# Side-chain swaps in a nanobody against an RNA polymerase sigma subunit

A single tyrosine lies between hydrophobic helix residues and a pair of glutamates on the target, an RNA polymerase sigma subunit from a Planctomycetota bacterium. No binder described here has been made or assayed, so all structures and binding effects are predictions.

Target: MVDPDVAAMLAFQRGDYDAFQDLVAAHTDSLISYFFFQCRDRQLAEDCCQDVWLKVFKSREDYQPRARFRTFLFRVARNHWIDRFRAQSRRPGETSLDADSEGSEPGGGPLGRIPSEGDDPETRALRSDAARIVARCLRRLPEEMREVYILAEIQELPYAEVAELLRIPVGTVKSRMFNAVRKLREITRGFDEES

Starting nanobody: EVQLQASGGGFVQPGGSLRLSCAASGYTFGFLYMGWFRQAPGKEREFVSAIRTSGSSTTYYADSVKGRFTISRDNSKNTVYLQMNSLRAEDTATYYCAPVLFPFGPDLGGLFGYWGQGTQVTVSS

The two are predicted to dock like this:
């Protein structure tokens, strides 16, 4: 079965820039989501997303259709994240993307206010209160568990593809996922009592 | 404003079936999952089932209902369903729908105030 996104990427290779725009439209939200759950910073996530699309655009002639497009895309995204994270960690200074939850309390009551259709970016940000709570919980996981959870559960990559992307055995993917779920259950155990 | 309405409960004999509906008005599916919870008198509220609201229709079930209950969704109607078959007396409870942050553990639905109206399911001979 041919992956339609691979077909679009090959068309883009041949100069069909509308196909590239279709790929951007189809995948940008999931790509921003990937970075947001890594860093809990919407602006940084959007910046990283733009950088990934620029990399895909500039390297289009080197693209080879060896995997599903989403797997290729998240490989580019993860490599970008590692490069940016490692550069940050090597600098003298206090900035860490794994640092604190910077004080956004979970919003009480309903997710942000409606309206939802025809919404501007600020209205979409209100819907992200739930995403911020999820991101806060995920940041309490060890990095290796968080990566597996984001790729396998949130982005729905098959375990074999996660294993190849992270360069770890499939058994390690399974065990990290199991442990991530266990820890998330512990982190969330008391939340109903706070309401 | 957001409103979740659970409906479809009722009285049924053991072995019977019911289908619950959760319709959202004004609700945006900003969560990855929607789910069903239940609470019997004198017991804690417990997770029943969840379904992913975007991407695949991946589903999750508590062990006590696996094989008997089926969750589904119709995003064009902004509605989630719970088909309950082979009902037993221990399924008697008020059933609630709410957003689900993590499909395998305690959940933050109550934190958001989205428990809404429940619907009573009574299974008795």
């Amino acid at each position: 079965m041919v992956d339609p996104d691979v077909a679009a990427m090959l068309a883009f290779q041949r100069g069909d820039y509308d196909a590239f725009q279709d790929l951007v439209a189809a995948h940008t939200d999931s790509l921003i989501s990937y970075f947001f759950f890594q860093c809990r910073d919407r602006q940084l996530a959007e910046d990283c997303c733009q950088d990934v699309w620029l990399k895909v655009f500039k390297s289009r002639e080197d693209y080879q259709p060896r995997a599903r497009f989403r797997t290729f895309l998240f490989r580019v995204a993860r490599n970008h994240w590692i490069d940016r994270f490692r550069a940050q960690s090597r600098r003298p200074g206090e900035t860490s993307l794994d640092a604190d939850s910077e004080g956004s309390e979970p919003g009480g009551g309903p997710l942000g206010r409606i309206p939802s259709e025809g919404d501007d970016p600020e209205t979409r940000a209100l819907r992200s209160d739930a995403a911020r709570i999820v991101a806060r919980c995920l940041r309490r996981l060890p990095e290796e568990m968080r990566e597996v959870y984001i790729l396998a559960e949130i982005q729905e990559l098959p375990y074999a593809e996660v294993a190849e992307l992270l360069r770890i055995p499939v058994g390690t993917v399974k065990s990290r996922m199991f442990n991530a779920v266990r820890k998330l259950r512990e982190i969330t155990r008391g939340f109903d009592e706070e309401s | 404003e957001v409103q979740l309405q659970a409906s479809g409960g009722g009285f049924v004999q053991p072995g019977g079936s019911l289908r619950l509906s959760c319709a959202a008005s004004g609700y945006t599916f900003g969560f990855l999952y929607m789910g069903w919870f239940r609470q019997a008198p004198g017991k804690e509220r417990e997770f029943v089932s969840a379904i992913r609201t975007s991407g695949s229709s991946t589903t999750y079930y508590a062990d006590s209902v696996k094989g008997r209950f089926t969750i589904s969704r119709d995003n064009s109607k902004n509605t989630v369903y719970l088909q309950m078959n082979s009902l037993r007396a221990e399924d008697t409870a008020t059933y609630y729908c709410a957003p689900v942050l993590f499909p395998f553990g305690p959940d933050l639905g109550g934190l958001f105030g989205y428990w809404g109206q429940g619907t009573q399911v009574t299974v008795s001979s």

Residues are numbered sequentially along each chain, without an antibody numbering scheme. The binder's CDR3 covers the helical surface around target Tyr149, while CDR2 and nearby tyrosines meet target Glu153 and Glu156. Swaps are always in the binder, and each variant is built on and compared with the incumbent, the best design so far.

## Threonine in place of Leu101, lysine in place of Phe102

For these CDR3 swaps, the predicted binding verdict is strongly unfavorable. In the incumbent, Leu101 rests on target Ile133 and Val134, and Phe102 sits among target Val134, Cys137, Tyr149, Leu184 and Thr188. The variant has no reliable pose, probably because polar and charged groups suit this greasy surface poorly.

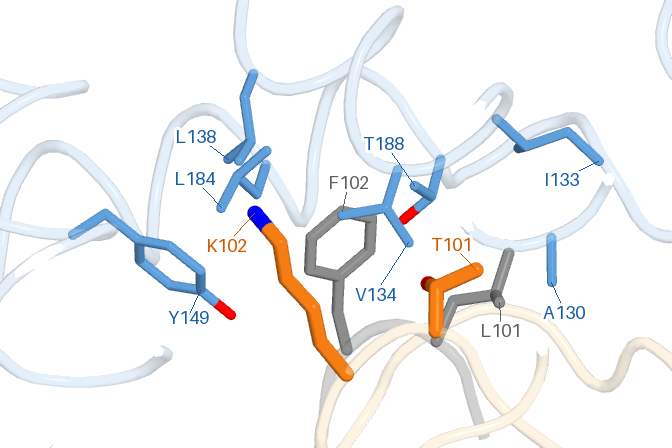
Lysine in place of Phe102 and threonine in place of Leu101 are overlaid on the earlier pose near target Ile133, Val134 and Tyr149, with old side chains gray, new ones orange and target residues blue. These views use one predicted model apiece and draw its polar contacts as dashes; a bond that most other predictions lack is treated as absent in the text.

## Proline in place of Ser56, serine in place of Gly105

Here is what this pair does in the model: it keeps affinity about the same. Proline in CDR2 gives up the backbone and side-chain hydrogen bonds to target Glu156, while Ser105 in CDR3 gains one to target Thr188. Gains and losses may cancel in the shifted pose, and the incumbent stays.

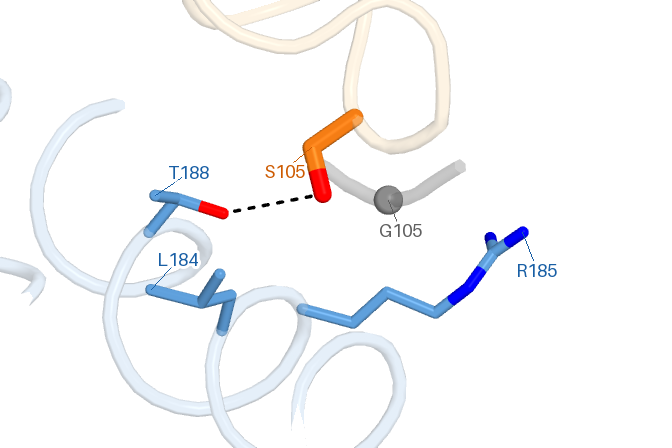
Serine in place of Gly105 is shown with target Leu184, Arg185 and Thr188.

## Serine in place of Gly26, leucine in place of Phe104

Of the incumbent and this variant, the better predicted binder is the incumbent. Position 26 in CDR1 makes no lasting contact either way. Phe104 in CDR3 lies against target Val181, with a backbone hydrogen bond to target Arg185. Leucine only grazes that arginine and the pose shifts, suggesting that the ring helps seat the loop.

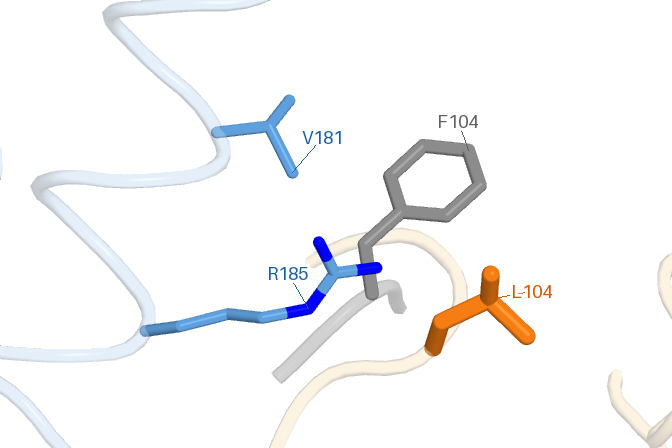
Leucine in place of Phe104 is shown with target Val181 and Arg185.

## Lysine in place of Thr58

What is modeled here is a single CDR2 swap, and it appears to enhance binding. Threonine's hydrogen bond to target Glu156 gives way to a salt bridge with target Glu153. A long, positive side chain plausibly suits this acidic patch, and the variant becomes the incumbent.

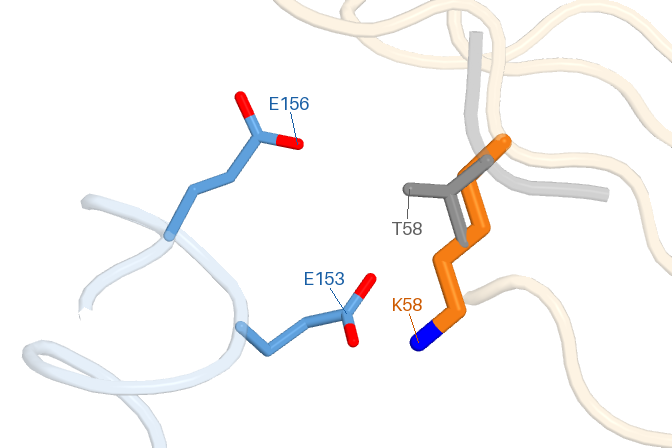
Lysine in place of Thr58 is shown with target Glu153 and Glu156.

## Asparagine in place of Asp107, tyrosine in place of Phe112

Looking at these CDR3 swaps, the computed verdict is favorable. Asp107 has no stable partner, whereas asparagine hydrogen-bonds to target Asp192 through backbone and side chain, perhaps because the neutral amide escapes charge repulsion. Tyr112 keeps the contact with target Ile133 and adds target Leu126. Either swap could be responsible, and both are carried forward.

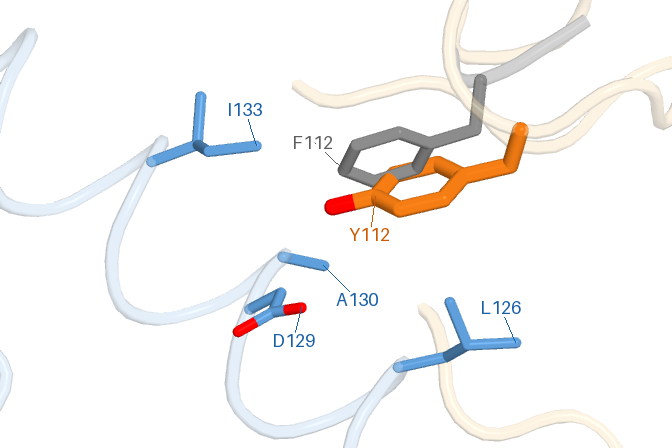
Tyrosine in place of Phe112 is shown with target Leu126, Asp129, Ala130 and Ile133.

## Serine in place of Arg52

This CDR2 swap lowers predicted affinity. Arginine forms a salt bridge with target Glu156 and hydrogen-bonds to the backbone of target Glu153 and Ile154. Serine offers only a hydrogen bond to Glu156, and the pose shifts. Arginine's reach and charge both seem useful here.

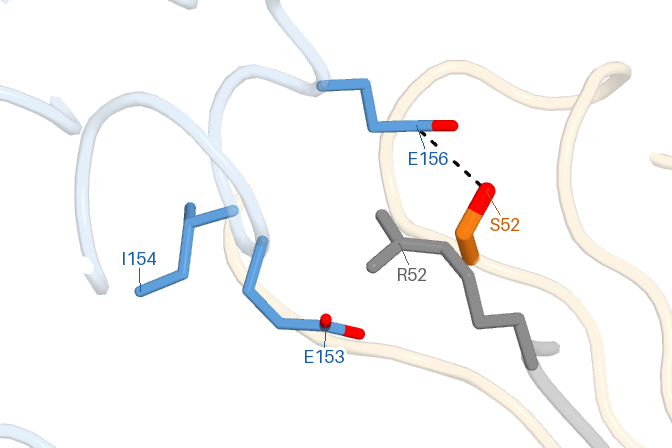
Serine in place of Arg52 is shown with target Glu153, Ile154 and Glu156.

## Glutamate in place of Arg52, methionine in place of Phe102, tryptophan in place of Tyr114

Between the incumbent and this variant, the incumbent is predicted to bind far better. The variant cannot be placed with confidence. Glu52 would bring negative charge to the target's glutamates, and Met102 removes the ring from the hydrophobic pocket. Tyr114 in CDR3 only brushes target Leu126, making its swap a less likely cause.

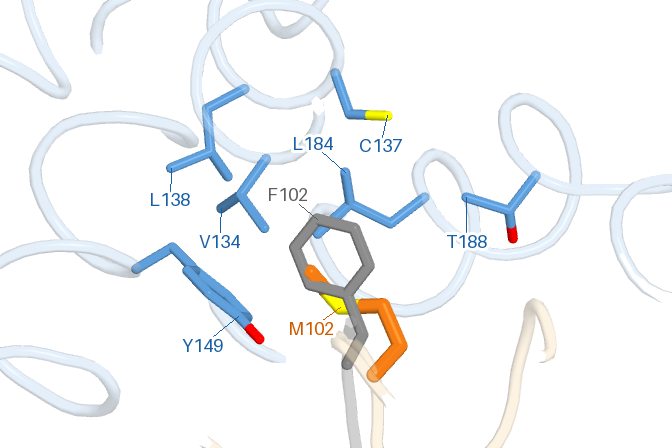
Methionine in place of Phe102 is overlaid on the earlier pose among target Val134, Cys137, Tyr149 and Leu184.

## Alanine in place of Gly55, leucine in place of Phe102, alanine in place of Pro106

Modeled together, these swaps appear to impair binding. Leu102 keeps target Cys137 and Tyr149 but loses target Val134, Leu184 and Thr188, suggesting an underfilled pocket. Ala106 retains proline's contact with Thr188, while Ala55 in CDR2 loses a marginal one with target Glu156.

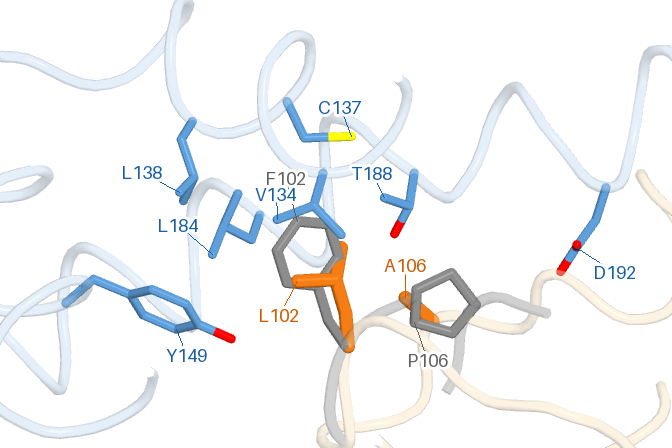
Leucine in place of Phe102 and alanine in place of Pro106 are shown with target Cys137, Tyr149, Leu184 and Thr188.

## Arginine in place of Ser56

For this swap, the predicted verdict is unfavorable. Arginine keeps the backbone hydrogen bond to target Glu156, but loses serine's side-chain bond and approaches target Arg68. Repulsion between like charges may explain why added positive charge does not help here.

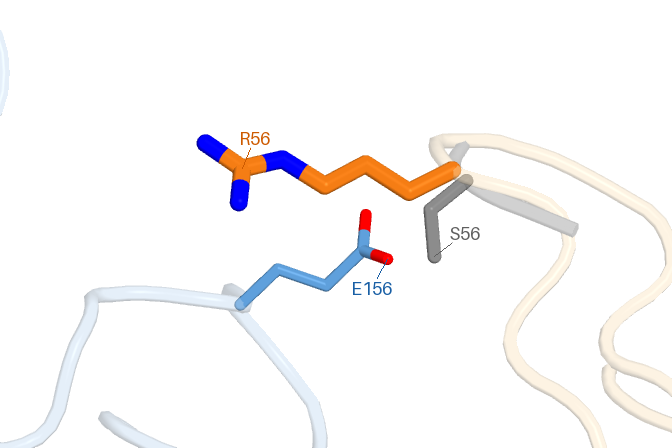
Arginine in place of Ser56 is shown with target Glu156.

## Glycine in place of Ser56, leucine in place of Pro103, glycine in place of Asn107

Here is what the trio does to computed affinity: it lowers it. The glycines lose the hydrogen bonds to target Glu156 and Asp192, and Leu103 loses proline's faint contact with target Tyr149 and Glu153. The binder adopts a different pose, possibly helped by looser loops.

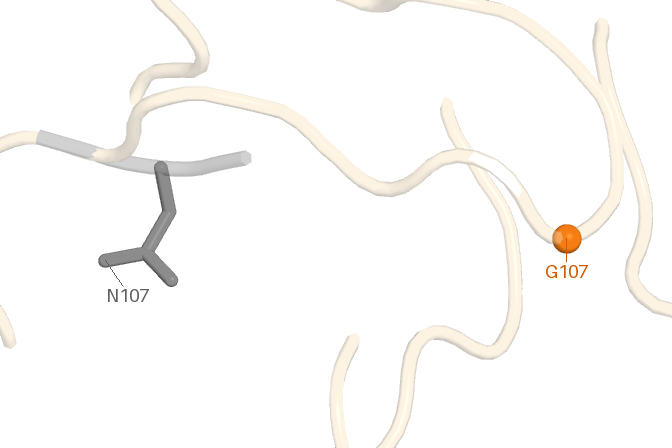
Glycine in place of Asn107 is shown with the old binder overlaid on the new pose, with no target residue near enough to draw.

## Histidine in place of Ser56, tryptophan in place of Phe104, leucine in place of Gly110

Of the incumbent and this variant, the far better predicted binder is the incumbent. His56 keeps only the backbone bond to target Glu156. Trp104 adds target Tyr149 to the ring's existing partners, and Leu110 in CDR3 reaches target Ile133 and Phe191, while binder Leu101 loses Phe191 in a shifted pose. These contacts do not explain so large a drop.

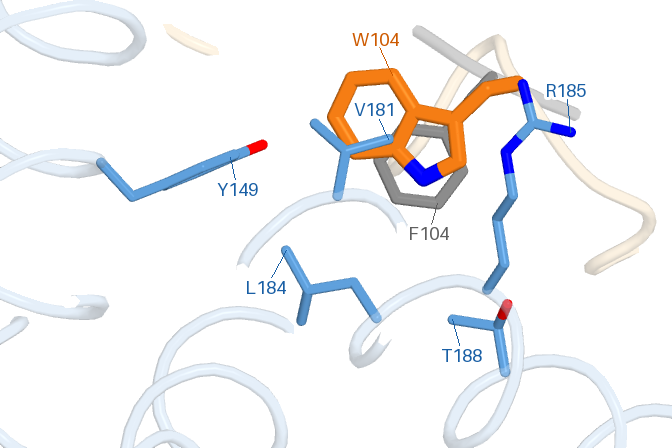
Tryptophan in place of Phe104 is shown with target Tyr149, Val181, Leu184 and Arg185.

## Histidine in place of Tyr27, isoleucine in place of Phe104

This modeled pair appears to weaken binding. The incumbent's Phe104 spans target Val181, Leu184 and Arg185, but isoleucine reaches only Val181 and the pose shifts. His27 in CDR1 loses just a glancing contact with target Asp119, so the missing ring is the likelier cause.

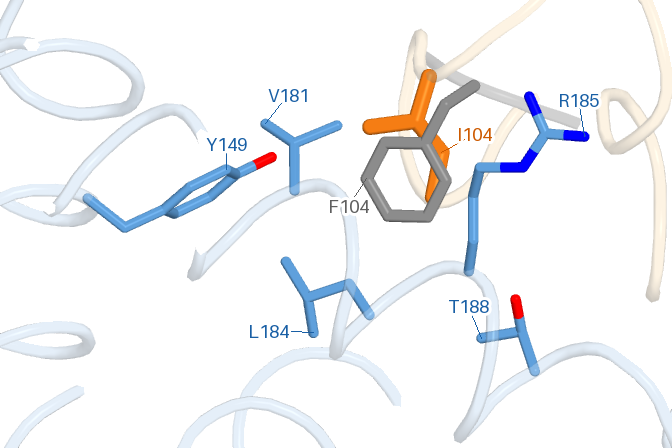
Isoleucine in place of Phe104 is shown with target Val181, Leu184 and Arg185.

## Leucine in place of Val100, serine in place of Leu108, phenylalanine in place of Tyr112

Looking at these CDR3 swaps, the predicted verdict is favorable. Position 100 has no steady target contact before or after, Ser108 merely skims target Asp192, and the restored Phe112 loses tyrosine's contacts with target Leu126 and Ile133. The contacts do not account for the gain. All three swaps enter the incumbent.

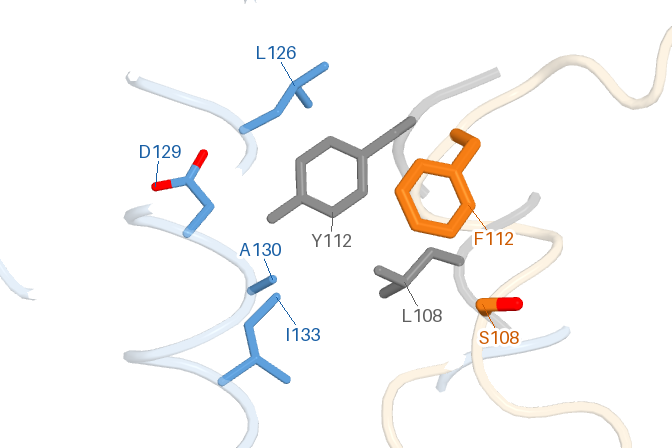
Phenylalanine in place of Tyr112 and serine in place of Leu108 are shown with target Leu126, Ala130 and Ile133.

## Glutamate in place of Phe104

This swap sharply lowers predicted affinity. Glutamate leaves target Val181 and Leu184 and forms no salt bridge with target Arg185. The pose shifts, and binder Lys58 and Tyr60 lose their bonds to target Glu153. Despite the nearby positive charge, this position seems to need a nonpolar ring.

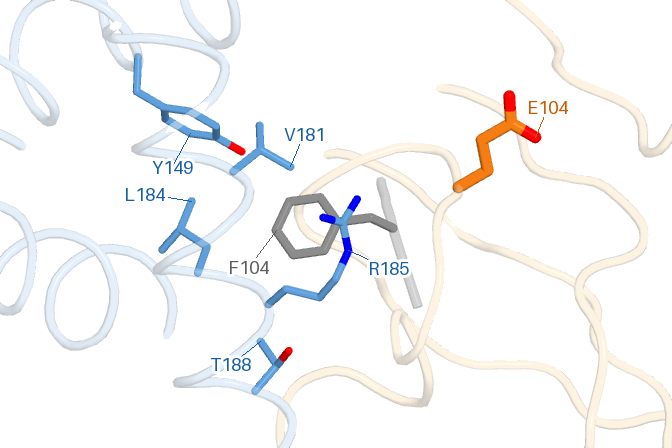
Glutamate in place of Phe104 is shown with target Val181, Leu184 and Arg185.

## Alanine in place of Arg52, tyrosine in place of Phe102, asparagine in place of Pro103

Between this variant and the incumbent, the model strongly prefers the incumbent. No dependable pose emerges. Alanine cannot reproduce arginine's bonds to the acidic patch, tyrosine would add a hydroxyl to a largely nonpolar pocket, and asparagine removes proline's backbone restraint. Their effects cannot be separated.

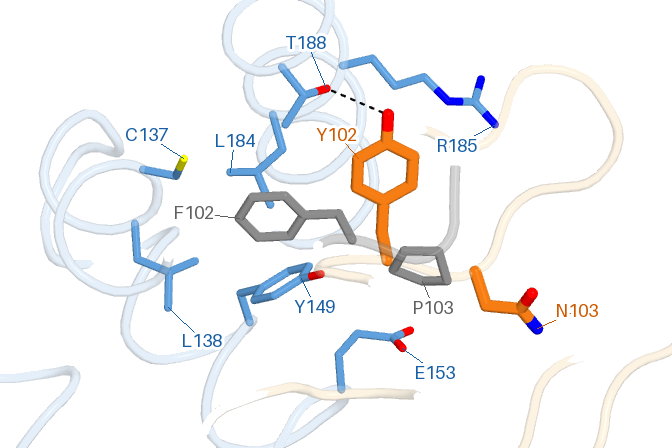
Tyrosine in place of Phe102 and asparagine in place of Pro103 are shown with target Cys137, Tyr149, Glu153 and Leu184.

## Leucine in place of Phe29, leucine in place of Phe31, valine in place of Leu101

As modeled, these smaller side chains appear to impair binding severely. In CDR1, Leu29 loses a slight contact with target Arg127, and Leu31 leaves target Ala130. Val101 keeps target Val134 but loses Ala130 and Phe191. Reduced bulk may unseat the binder, whose shifted pose also breaks the bonds from Lys58 and Tyr60 to target Glu153.

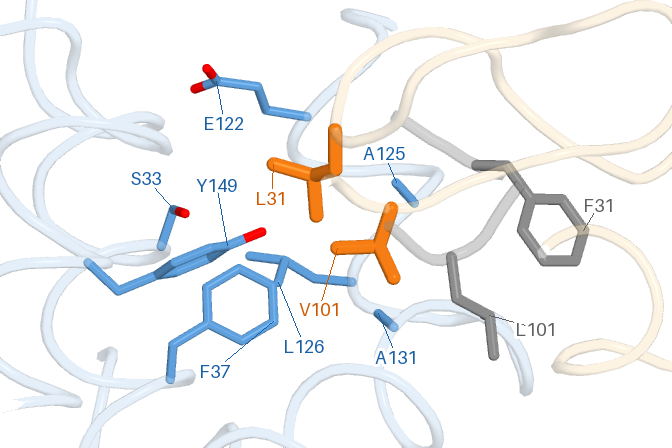
Valine in place of Leu101 and leucine in place of Phe31 are shown with target Phe37, Ala125, Ala131 and Tyr149.

## Tyrosine in place of Thr28, arginine in place of Tyr33, aspartate in place of Asn107

For this combination, the computed verdict is strongly unfavorable, and the pose is unresolved. In CDR1, Thr28 only skirts target Thr123 and Arg127, while Tyr33 hydrogen-bonds to target Glu153. Losing that tyrosine or returning a negative charge beside target Asp192 could each contribute.

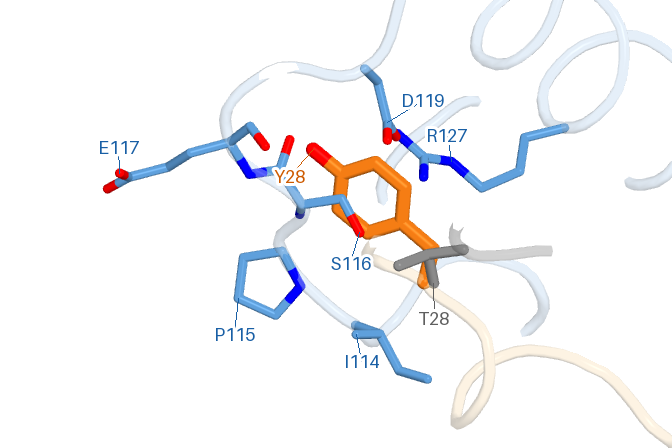
Tyrosine in place of Thr28 is overlaid on the earlier pose near target Glu117, Asp119 and Arg127.

## The resulting design and the target's preferences

The best design has lysine in place of Thr58, leucine in place of Val100, asparagine in place of Asp107 and serine in place of Leu108. It is predicted to bind far better than the start, with moderate confidence in the modeled interface.

Final nanobody: EVQLQASGGGFVQPGGSLRLSCAASGYTFGFLYMGWFRQAPGKEREFVSAIRTSGSSKTYYADSVKGRFTISRDNSKNTVYLQMNSLRAEDTATYYCAPLLFPFGPNSGGLFGYWGQGTQVTVSS

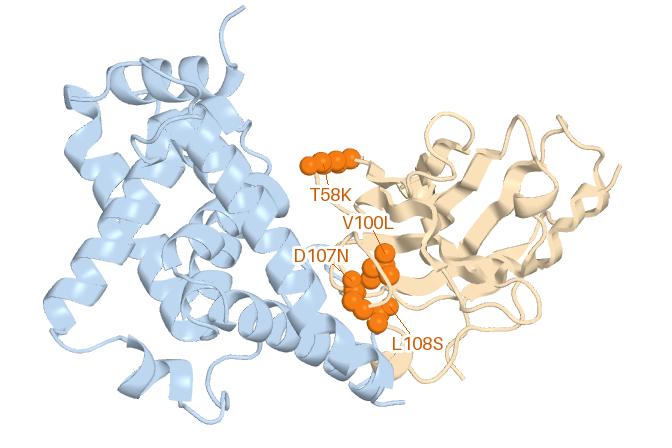
The whole final complex is shown with the target pale blue, the binder pale orange and side chains that differ from the start as orange spheres.

On the hydrophobic helices, the predictions favor binder Phe102 in the pocket by target Tyr149, Phe104 over target Val181, Leu184 and Arg185, and Leu101 against target Ala130, Val134 and Phe191. Of these positions, only 104 is varied alone, so the case for the others rests on combined swaps.

At target Glu153 and Glu156, the predictions favor long cations at binder positions 52 and 58, supported by hydrogen bonds from Tyr33, Tyr60 and Ser56, although that serine is not indispensable. Beside target Asp192, they lean toward a neutral amide at binder position 107.

They argue against charged or smaller side chains at the hydrophobic anchors, against shortening Arg52, and against arginine at binder position 56, close to target Arg68. Extra contacts alone do not guarantee better predicted binding.